Client: The target is a bacterial protein with a HicB-like antitoxin domain. Its sequence is: MPSSYSYSVILEPQEGGGFTVLVPALPEVVTEGDTEQEALANAEEAIRAVLAYRRDQGRAPPSDAHPEIRYVTVAA

The starting nanobody is: QLQLVESGGGLVQAGGSMRLSCAASGSGSLLPAGWHRQAPGKQRELVAAIARTLTSYDDSVKGRFTISRDNTKNTVYLQMNSLKVEDTAVYYCARYVGRGRFKLYWGQGTQVTVSS

Co-folded model of the target and the binder:
């Protein structure tokens, strides 16, 4: 069993600076920070808390969602 | 102090639609918001969350529920379509407040009852 888990995160820039973090595999995790570094640190803390809460309820850590980003161009 | 005012709950037939609203009053940015629900005898669980544009949904509601926000009214909505009896619950809106904290500020809840 791995000693750590990795989850894809999505950072959304906030108007006025800062970032919101969403975690596709763990929808309960919604965090923010003034910088990318701070937002990611807050997400790590929140991920740990959610995984601990789920574990106390008998739930195993999920696999990462592996979201994909693509671009589609349309004619004007 | 942030106050959340929920509206839109009630009784609806299975297969029907309902829209919940959650207006926020008080100062503060329009931080990420969400809807949770608690069915009888169950834990309160996330239904949907929204940041500025990106959304997150519990698998049980994907394709049926849509979260949205109107920043000019500081209001978050949950459009619920194709409702099922298992969607019956008290629905709570939330705002995610505070940095470095996993903290939710809750409304008082609104009952949604889906009859067969």

Where does it sit?

Consultant: Across strands and loops where the target's acidic E12, E32 and D34 lie alongside I10, T20, P27 and V30. Every structure and effect here is predicted, with no binding measurements involved. Numbering is sequential along each chain, not an antibody scheme.

Client: Binder A51 in CDR2 rests against target T20, and F102 in CDR3 grazes target A46. Quick check on A51->L + F102->R: gain, loss or wash?

Consultant: A predicted loss, with no reliable pose. Leucine may crowd target T20, but either substitution could be responsible.

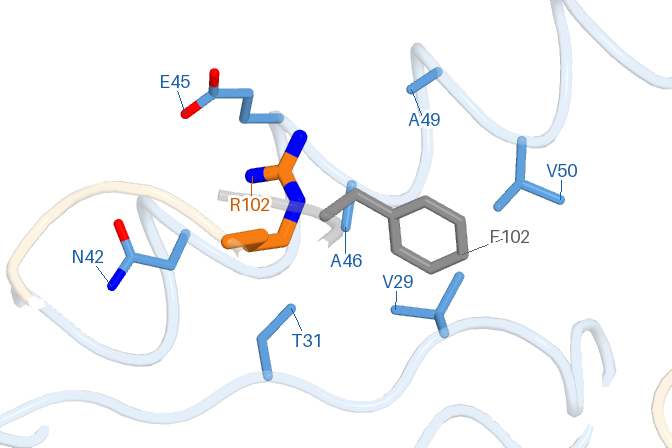
F102->R overlaid on the starting pose near target E45, A46 and A49, with the old side chain gray, the new orange and target residues blue. Dashes in these pictures mark polar contacts in a single prediction; only those that persist from model to model count as bonds in the text.

Client: In CDR1, P32 contacts target T20 and V30, while CDR2's T53 hydrogen-bonds to target E12. Is predicted binding better after P32->R + T53->G, or not?

Consultant: It's worse, and the placement is uncertain. Losing both a compact ring and a hydrogen-bonding hydroxyl may loosen the fit.

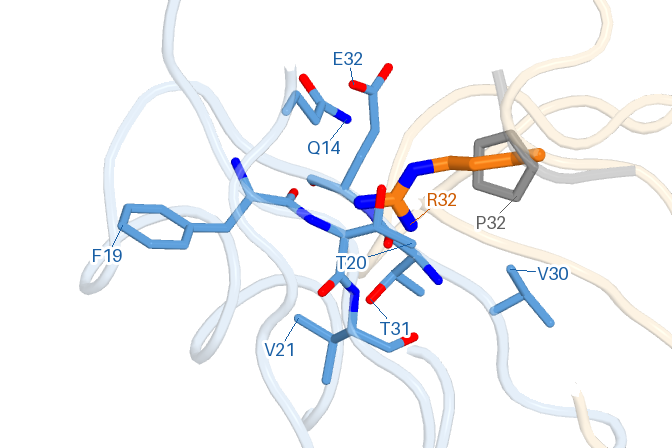
P32->R overlaid on the starting pose near target T20, V30 and E32.

Client: T53 bonds to target E12, and CDR3's Y96 leans on target V30. Is T53->N + Y96->E predicted to be an improvement?

Consultant: No, a step backward, without a dependable pose. Glutamate probably suits neither the target's nonpolar V30 nor its acidic E32, though asparagine may contribute.

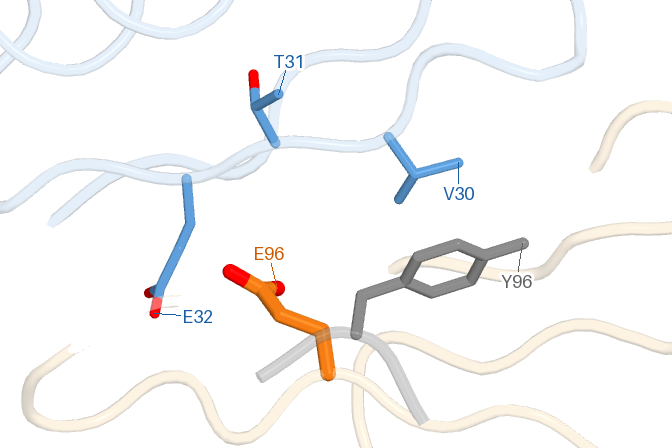
Y96->E overlaid on the starting pose near target V30, T31 and E32.

Client: CDR1's L31 brushes target Q14 and E32. Suppose someone swaps in L31->N. Is that an upgrade?

Consultant: Yes, a large predicted upgrade, and this becomes the template for further substitutions. N31 lightly touches target Q14, T20 and E32, and binder P32 now packs against target E32. A small polar residue plausibly suits this polar patch, though the contacts hardly explain so large a gain.

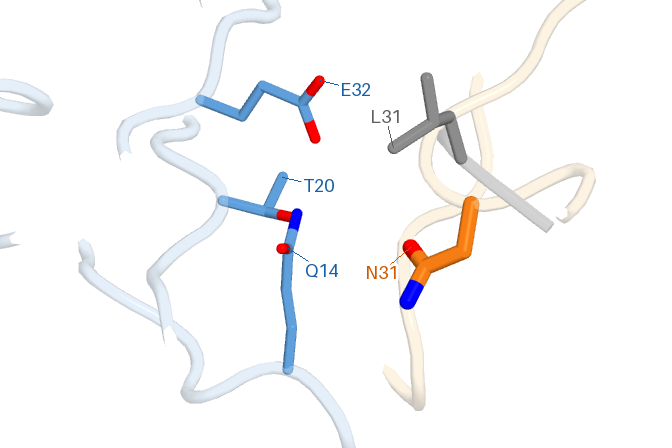
L31->N beside target Q14, T20 and E32.

Client: P32 now meets target T20, V30 and E32. Would swapping the template for the P32->R variant improve our hit?

Consultant: No, a large predicted setback, with no trustworthy pose. Despite the nearby acid, this spot seems to need proline's compactness or rigidity.

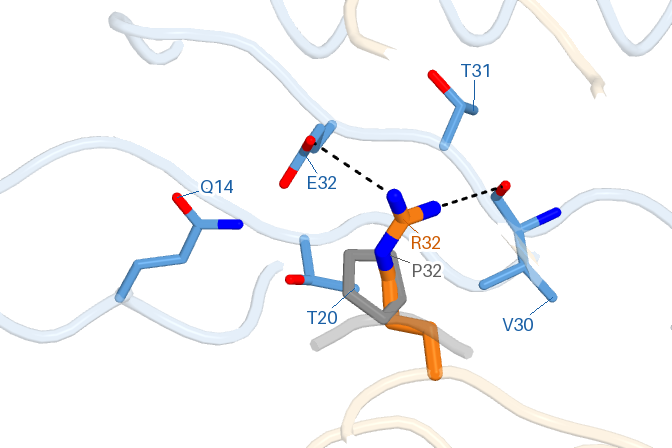
P32->R beside target T20, V30 and E32.

Client: CDR2's S56 hydrogen-bonds to the backbone of target P27. S56->I: gain, loss or wash?

Consultant: A heavy predicted loss, leaving the placement unresolved. Isoleucine has no hydroxyl to offer, and its branched bulk may not fit.

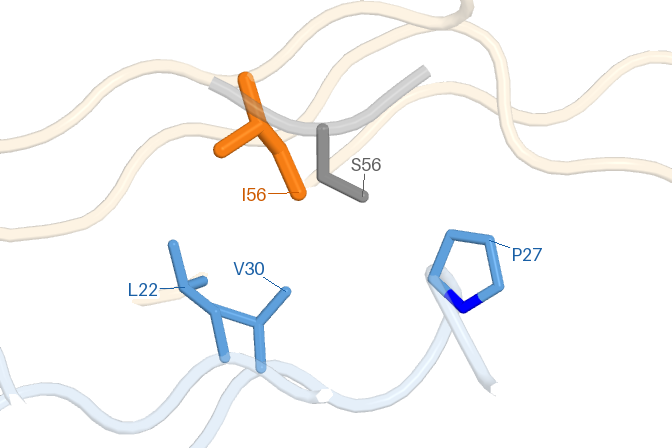
S56->I beside target L22, P27 and V30.

Client: Y57 in CDR2 skims target P27, and V97 in CDR3 skims target E32. Is predicted binding better after Y57->F + V97->H?

Consultant: Better, yes, and both join the template. Each keeps its glancing contact, while binder P32 loses its packing against target E32. The contacts don't explain this gain.

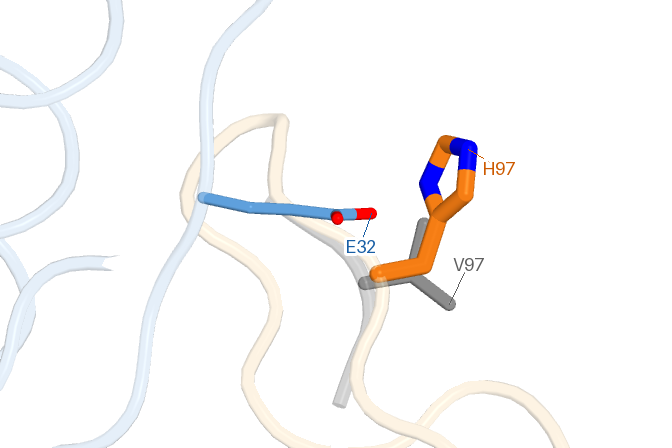
V97->H beside target E32.

Client: CDR2's R52 lies against target E12, bonds to it through the backbone, and also bonds to target P13's backbone. CDR3's G100 has no steady partner. Is R52->Y + G100->S predicted to improve on the template?

Consultant: No, a long step backward, with no reliable pose. Tyrosine gives up positive charge beside an acid, and serine may restrict the loop; either could matter.

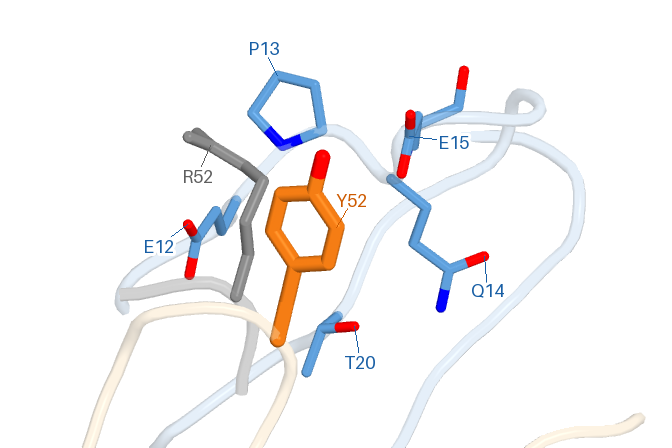
R52->Y beside target E12, P13 and E15.

Client: CDR3's R95 forms a salt bridge with target E32. Suppose we swap in R95->N. An upgrade?

Consultant: No, a severe predicted downgrade, and no convincing pose emerges. Short, neutral asparagine cannot replace the bridge, which suggests this charge pair is an anchor.

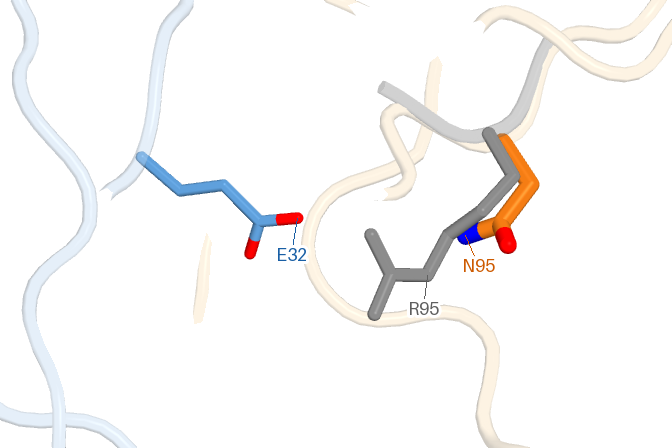
R95->N beside target E32.

Client: CDR1's A33 makes no steady contact, and CDR3's G98 makes a backbone hydrogen bond to target E32. Would the A33->M + G98->H variant improve our hit?

Consultant: Yes, a predicted improvement, and it becomes the template. H98 keeps that bond, adds hydrogen bonds to target T31 and N42, and packs against target E32 and N42. Elsewhere, binder N31 bonds to target T20, binder R99 bonds to target Q14, and binder A49 meets target V30. Histidine seems to bridge strand and helix, but M33, though still without a partner, could help indirectly.

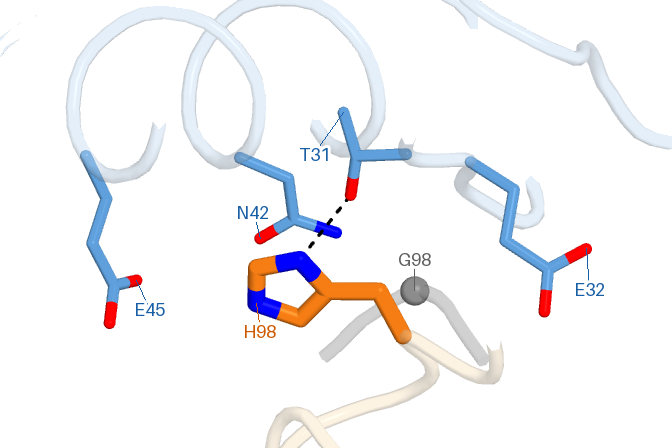
G98->H beside target T31, E32 and N42.

Client: CDR2's L54 nestles against target I10 and E12, with a backbone bond to the latter, and F102 now grazes target V30. L54->D + F102->V: gain, loss or wash?

Consultant: A large predicted loss, with uncertain placement. Aspartate likely sacrifices nonpolar packing and repels target E12, although valine's share is unknown.

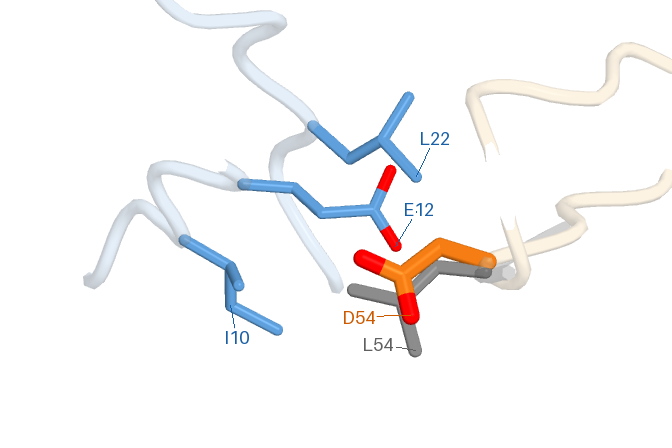
L54->D overlaid on the template's pose near target I10, E12 and L22.

Client: N31 bonds to target T20. CDR3's R99 bonds to target Q14, lies along target G33 and forms salt bridges with target E32 and D34. Is predicted binding better after N31->R + R99->Q?

Consultant: No, much worse. R31 bridges to target E32, but Q99 holds nothing steadily. Binder R95 loses its bridge, S56 its packing against target P27, and H98 its bond to target T31. Where the positive charge sits apparently matters.

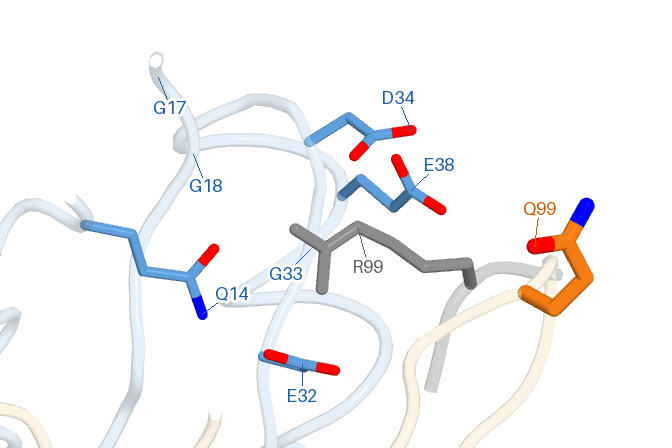
R99->Q beside target Q14, E32 and D34.

Client: Y96 rests on target V30. Is Y96->T predicted to be an improvement?

Consultant: No, a big step backward. T96 only brushes target V30 and E32. Binder L46 and S56 stop packing against target P27, and H98 loses its bond to target T31. The aromatic ring may seat the wider interface.

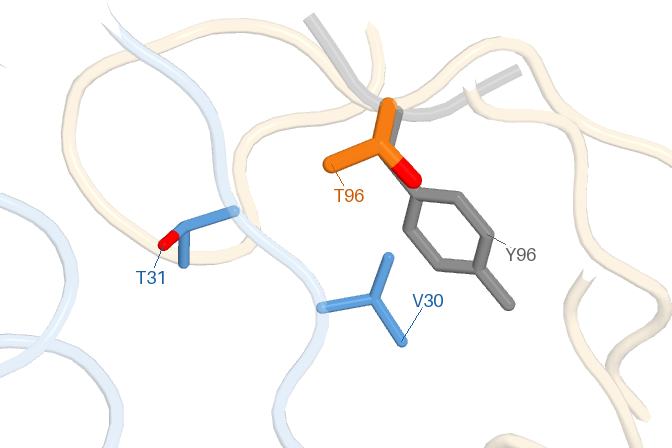
Y96->T beside target V30 and T31.

Client: H98 engages target T31, E32 and N42, and R99 pairs with target E32 and D34. Would H98->S + R99->M be an upgrade?

Consultant: No, a predicted downgrade. S98 retains packing against target E32 and a backbone bond to target N42, but M99 has no steady contact, and binder S56 loses its packing against target P27. The missing side-chain hydrogen bonds and salt bridges are the likely cost.

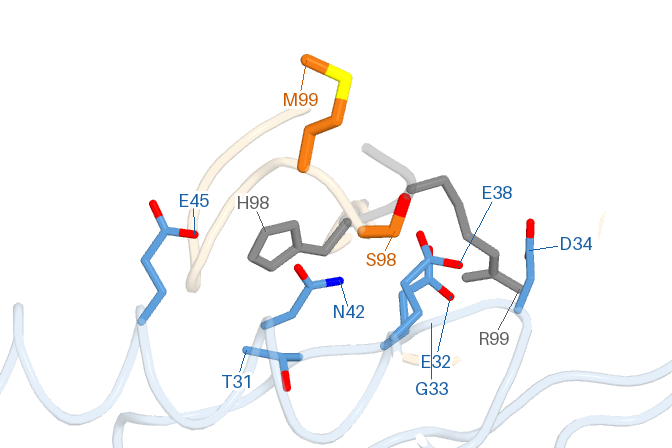
H98->S + R99->M beside target T31, E32, D34 and N42.

Client: T53 and L54 both bond to target E12, and L54 also covers target I10. Would the T53->S + L54->A variant improve our hit?

Consultant: No, a major predicted setback. Both still bond to target E12, but position 53's backbone bond and leucine's packing disappear. So do binder S56's bond to target P27 and H98's backbone bond to target N42. Smaller side chains probably brace CDR2 less well.

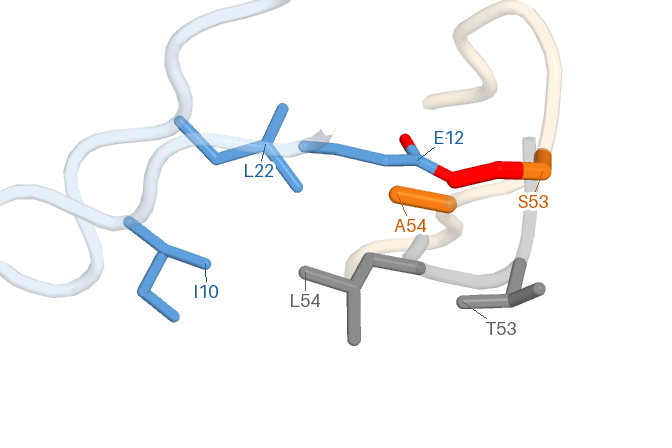
T53->S + L54->A beside target I10, E12 and L22.

Client: L54 sits against target I10 and E12, and R99 bridges target E32 and D34. L54->K + R99->Q: gain, loss or wash?

Consultant: A large predicted loss, without a credible pose. Any attraction between lysine and target E12 seems insufficient to replace leucine's fit and arginine's bridges.

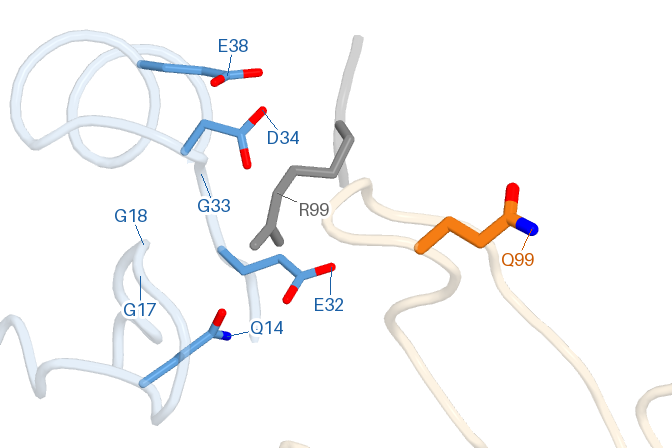
R99->Q overlaid on the template's pose near target Q14, E32 and D34.

Client: Which variant ranks best overall?

Consultant: The one carrying L31->N + A33->M + Y57->F + V97->H + G98->H, predicted to be far better than the start, with a confidently modelled interface. Its sequence is: QLQLVESGGGLVQAGGSMRLSCAASGSGSLNPMGWHRQAPGKQRELVAAIARTLTSFDDSVKGRFTISRDNTKNTVYLQMNSLKVEDTAVYYCARYHHRGRFKLYWGQGTQVTVSS

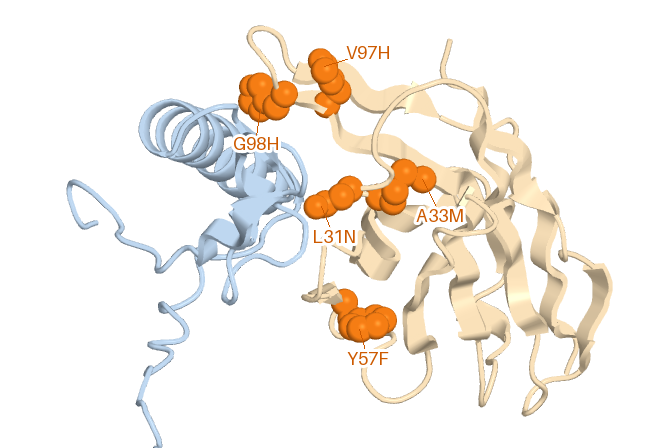
The whole final complex, with the target pale blue, the binder pale orange and side chains differing from the start as orange spheres.

Client: So what does this target want from a binder?

Consultant: The predictions favor arginines at binder positions 95 and 99 facing the target's E32 and D34 patch, with an aromatic at 96 and compact proline at 32 over target V30. They favor small polar residues at 31 and 56, bonding to target T20 and P27. Binder R52, T53 and hydrophobic L54 hold the target strand around E12, histidine at 98 reaches target T31 and N42, and framework Q43 and E45, never varied, contact target Y53.

Single substitutions support the preferences at 31, 32, 56, 95 and 96; the rest are inferred from paired changes and contacts. The predictions argue against bulk at 32 or 56, acids at 54 or 96, shrinking 54 or 96, and removing the interface arginines.